Scientist: A loop phenylalanine on our target, tryptophan–tRNA ligase, lies against the second helix of a 63-residue minibinder.

The target is: MEKLTVTPWEVNGELNDSSYSKLVEKFGVDLINDNLISRINKISKGNLHPLLKRKVFFAHRELNLVLDDYENNRPFYLYTGRGPSGKMHIGHLLPFTFALWLQRTFNVNLFIQMTDDEKFLISGKEKNEIEKFTNDNILDIISLGFDPKKTHILADYRSAKVLYYYATDVAKHITVSTVKAVFGVNDSDNIGKVFFPSMQITPAFLFSALTGKKMRCLIPYAIDQDPYFRIARDVLPKLGYYKPSAIISKFLPALQGNSAKMSSSKTESAIFLDDSKAEVKKKLMKYAFSGGKDTLEEQRKYGANPDIDFAFLEYSFLEEDQGKVDRIYQDYKSGKMLSGEMKELAAEKISEFLESLKTKKEKMKDRVGEYMFDPEKIKLYS

The starting binder is: EMTAREELFELFREFAERYKGDPEIYQFFAEIFLRYMDEYGDDEEGGERALRQFKLIIEIFDS

Colleague: That is the target's F251. The structures are computed, and each substitution's effect is inferred from the predicted interface rather than measured.

Scientist: The first step makes L34N and L56V in the binder. L34 rests against target V6, P8 and A260, and L56 against V182 and F183. Does the variant lose predicted affinity?

Colleague: No, it gains, becoming the running best. The binder shifts, N34 hydrogen-bonds to the target's S259 backbone, and V56 retains V182. A polar side chain may suit that loop backbone, though either substitution could be responsible.

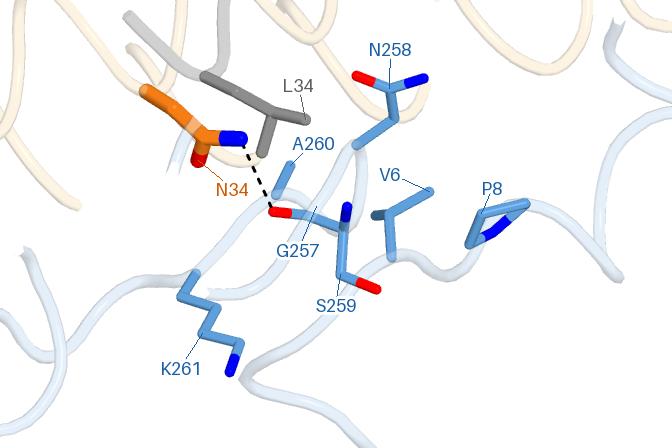
L34N beside target V6, P8, S259 and A260, with the old side chain gray, the new one orange and target residues blue. Only one of the repeated predictions is pictured each time, with dashes for its possible hydrogen bonds; the discussion ignores those that don't recur across predictions.

Scientist: Next come Y26K and R52Q. Y26 touches target V6, P8, V11 and L15 and hydrogen-bonds to T7's backbone. R52 meets target G184 and N186 and pairs with D189, close to K193. Is this a predicted improvement or a regression?

Colleague: An improvement, so both stay. Binder K26 lies against target W9, while Q52 touches G184 and hydrogen-bonds to D189. Removing a positive charge near K193 might help, but that effect isn't isolated.

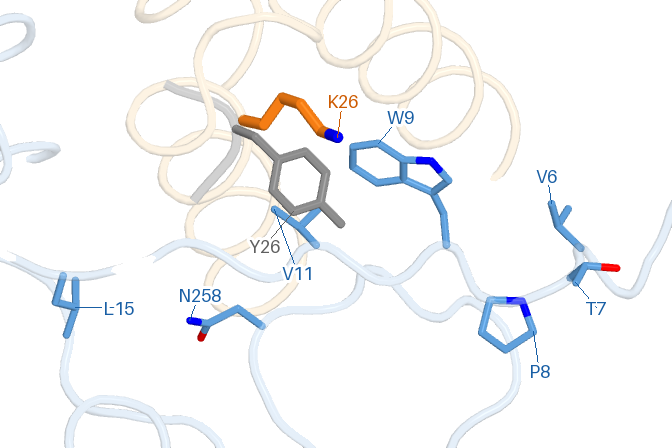
Y26K with target V6, T7, P8, W9, V11 and L15.

Scientist: Binder D38 hydrogen-bonds to target H89 and, through its backbone, to K266. Does D38R improve predicted binding?

Colleague: No, it makes it worse, so D38 stays. Arginine touches target S269 but gives up both bonds. The short acid probably fits beside the histidine and lysine better than a long, positive side chain.

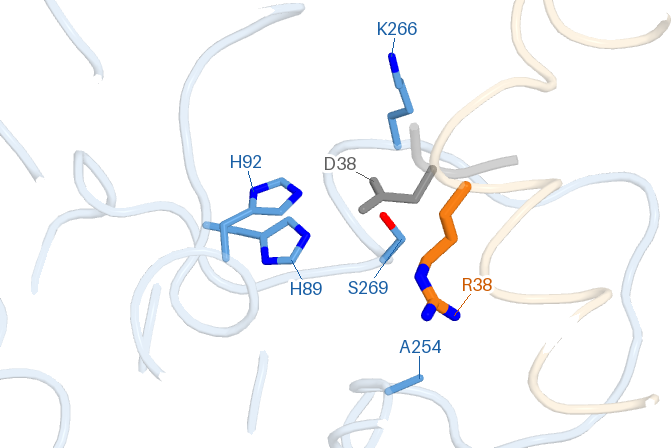
D38R with target H89, H92, K266 and S269.

Scientist: Now K26V, E31F and N34L. Binder K26 touches target W9, E31 touches F251 and hydrogen-bonds to Y20 and N258, and N34 bonds to S259's backbone. Would you keep the variant or drop it?

Colleague: Drop it; predicted binding suffers. V26 finds no lasting partner, F31 meets target L15 and F251, and L34 meets N258 and A260. The new packing seemingly fails to repay the lost hydrogen bonds.

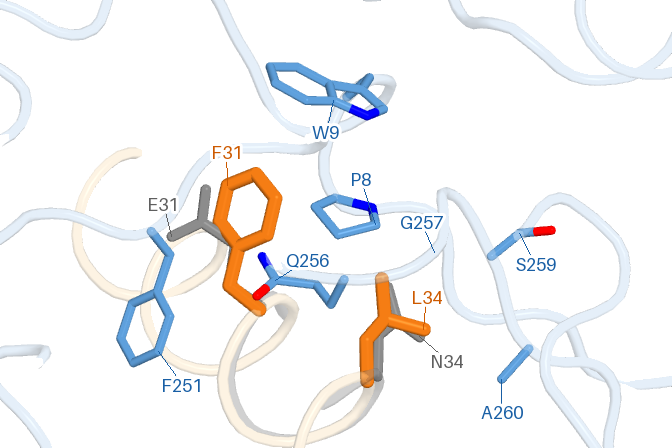
E31F and N34L with target P8, F251, S259 and A260.

Scientist: Binder R49 hydrogen-bonds to the target's F183 backbone. Can you tell me whether R49Y improves or worsens modelled binding?

Colleague: It improves it and joins the running best. Tyrosine settles against target I122, although binder Y36 loses its bond to target D224. This single substitution suggests that a ring suits that hydrophobic spot.

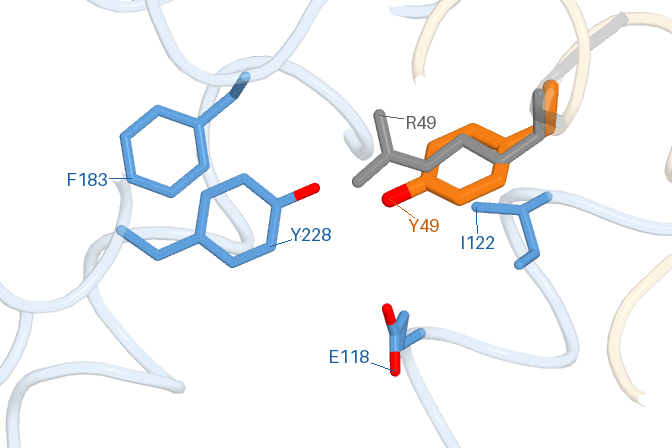
R49Y with target E118, I122, F183 and Y228.

Scientist: Binder Q52 now touches just target G184. Does Q52K lose predicted affinity?

Colleague: No, it is preserved, and Q52 stays. Lysine forms a salt bridge with target D189 but sits near K193, so attraction and repulsion may cancel.

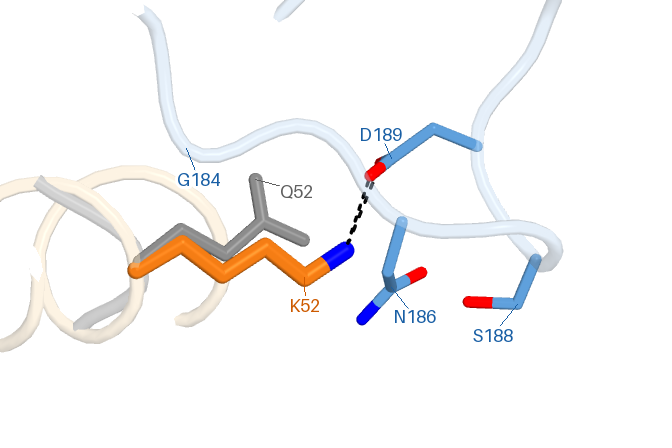
Q52K with target G184, N186, S188 and D189.

Scientist: The next step combines K26H, F28L and Q53N. Binder K26 grazes target N12; F28 nestles among L23, F27, I223 and F251; Q53 hydrogen-bonds to Y228 and F183's backbone. Do the predictions show improvement or regression?

Colleague: A large regression, so none is kept. H26 touches target W9, L28 gains Y20 but loses F27 and I223, and N53 bonds only to Y228. Shorter side chains may underfill the hydrophobic pocket and miss the backbone, though the blame can't be divided.

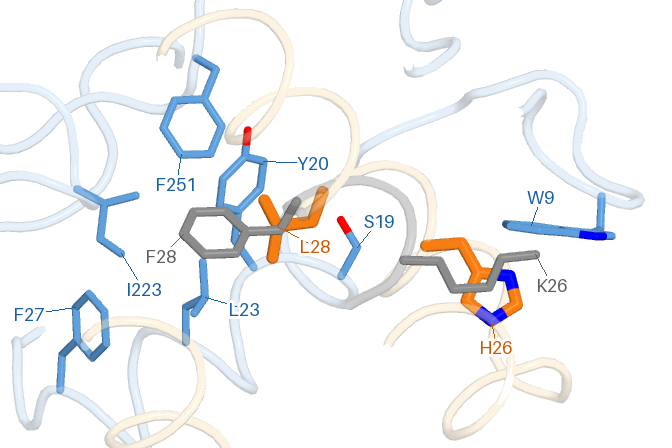
F28L and K26H with target W9, Y20, L23, F27, I223 and F251.

Scientist: E45, in the binder's third helix, leans on target S123. Does E45P improve predicted binding?

Colleague: No, it makes it far worse and is discarded. The variant can't be placed reliably, so there are no contacts to interpret. Proline lacks a backbone NH and restricts the chain, which might disturb this part of the helix.

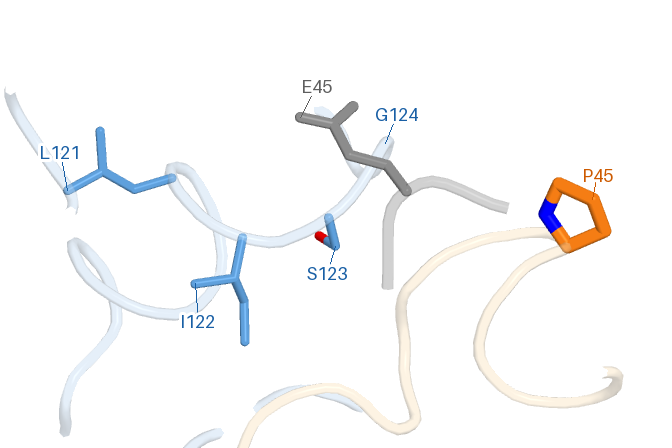
E45P, overlaid on the earlier design's pose, with target L121, I122, S123 and G124.

Scientist: And E45M, at that same contact with target S123: keep it or drop it?

Colleague: Either way; predicted binding hardly shifts, and the running best retains E45. Methionine touches target I122 and S123, suggesting the charge here is dispensable.

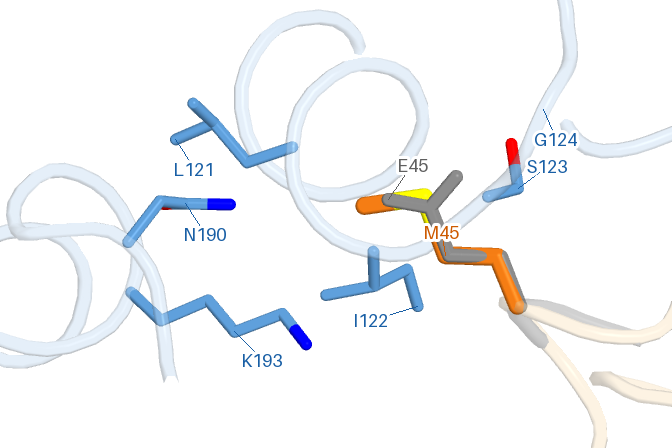
E45M with target I122, S123, G124 and K193.

Scientist: Take E31L with R35Y. Both original residues touch target F251; E31 also hydrogen-bonds to Y20, and R35 forms a salt bridge with D224. Does the pair improve or worsen computed binding?

Colleague: It worsens it greatly, so neither stays. The binder shifts, with L31 against target P8, F251 and P253, and Y35 against F251 and Q256. Both polar links vanish, and they may have helped position the helix.

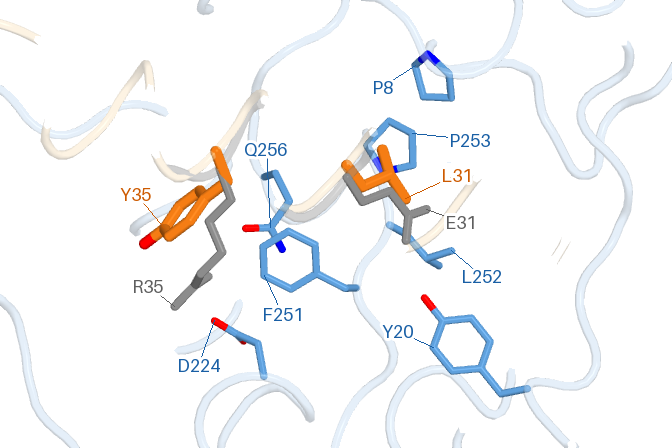
E31L and R35Y with target P8, Y20, D224, F251, P253 and Q256.

Scientist: Now A30T, I32L and Q53K. A30 brushes target N258 and A260, I32 touches D224 and F251, and Q53 bonds to Y228 and F183's backbone. Is predicted affinity lost?

Colleague: No, it rises, and all three carry forward. T30 rests against target N258 and S259, L32 keeps the same partners, and K53 bonds to Y228. Binder G46 and Y49 gain hydrogen bonds to target I122 and E118, respectively. Fuller loop contact may contribute, and the F183 bond appears dispensable.

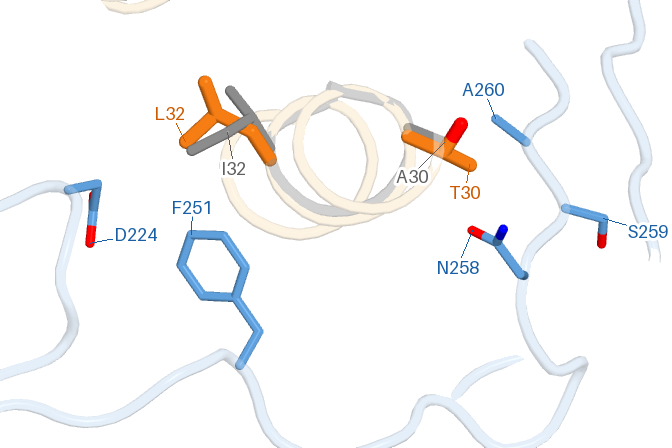
A30T and I32L with target D224, F251, N258, S259 and A260.

Scientist: What about E45Y with K53E? E45 touches target S123 and bonds to G124's backbone, while K53 bonds to Y228. Is that an expected improvement or regression?

Colleague: A large regression, so the running best stands. Y45 touches target S123 and G124 without the hydrogen bond, and E53 still bonds to Y228. The contacts hardly explain so large a loss; added bulk or reversed charge could be responsible.

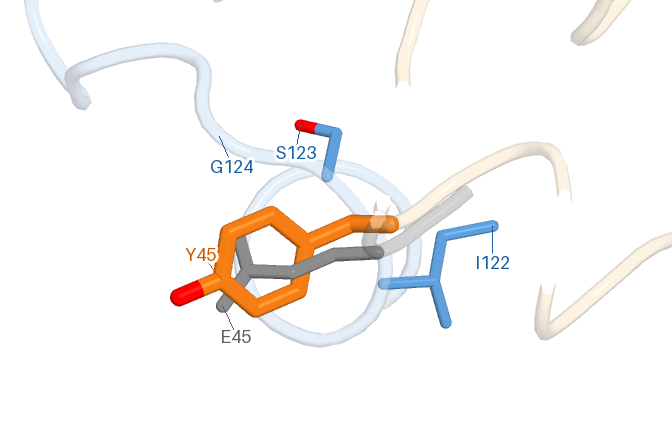
E45Y with target I122, S123 and G124.

Scientist: This step makes E31A, F33Y, E59K and F61I. E31 touches target F251, F33 touches A260, E59 has no stable partner, and F61 meets target L23, K26 and F27. Does the set improve predicted binding?

Colleague: Yes, and all four stay. A31 retains target F251, and Y33 adds a hydrogen bond to K261's backbone. K59 remains without a partner, while I61 keeps only target K26. Binder F28 gains target Y20, and T30 bonds to N258. The new bonds may help, but no substitution earns sole credit.

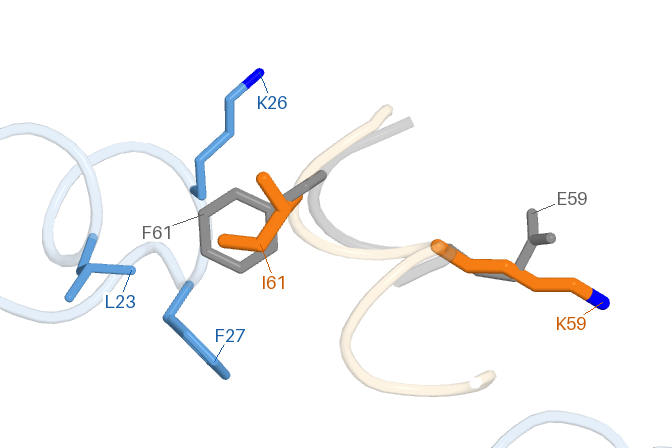
F61I and E59K with target L23, K26 and F27.

Scientist: Which design comes out best overall?

Colleague: That one, predicted to bind far better than the start: EMTAREELFELFREFAERYKGDPEIKQFFTALYNRYMDEYGDDEEGGEYALQKFKVIIKIIDS

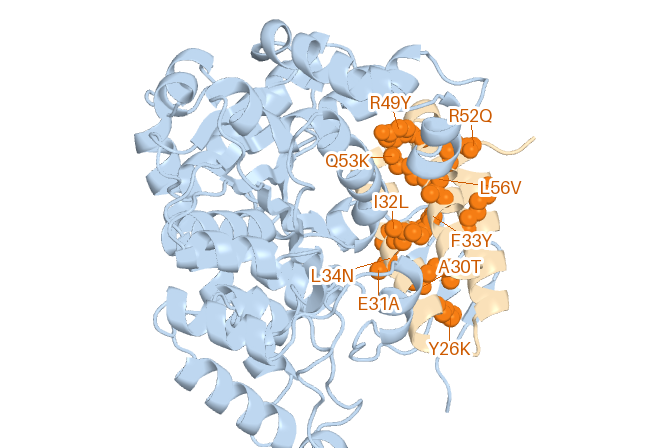
The final complex, with the target pale blue, the binder pale orange and side chains that differ from the start as orange spheres.

Scientist: So what does this target want from a binder?

Colleague: The predictions favor a hydrophobic center with polar anchors. On the binder's second helix, aromatic F28 fills the pocket of target Y20, L23, F27, I223 and F251, with A31 and L32 also against F251. Polar T30, Y33 and N34 bond to the target's N258–K261 stretch, positive R35 pairs with D224, and acidic D38 meets H89 and H92.

On the third helix, they favor tyrosine at 49 against target I122 and E118, and lysine at 53 by Y228. Only R49Y improves predicted binding as a lone substitution; the other gains come in groups.

They argue against arginine at binder position 38 and proline at 45. Less certainly, because the substitutions come together, they disfavor shrinking F28, putting large hydrophobic residues at 31 while removing nearby polar anchors, and combining tyrosine at 45 with an acid at 53.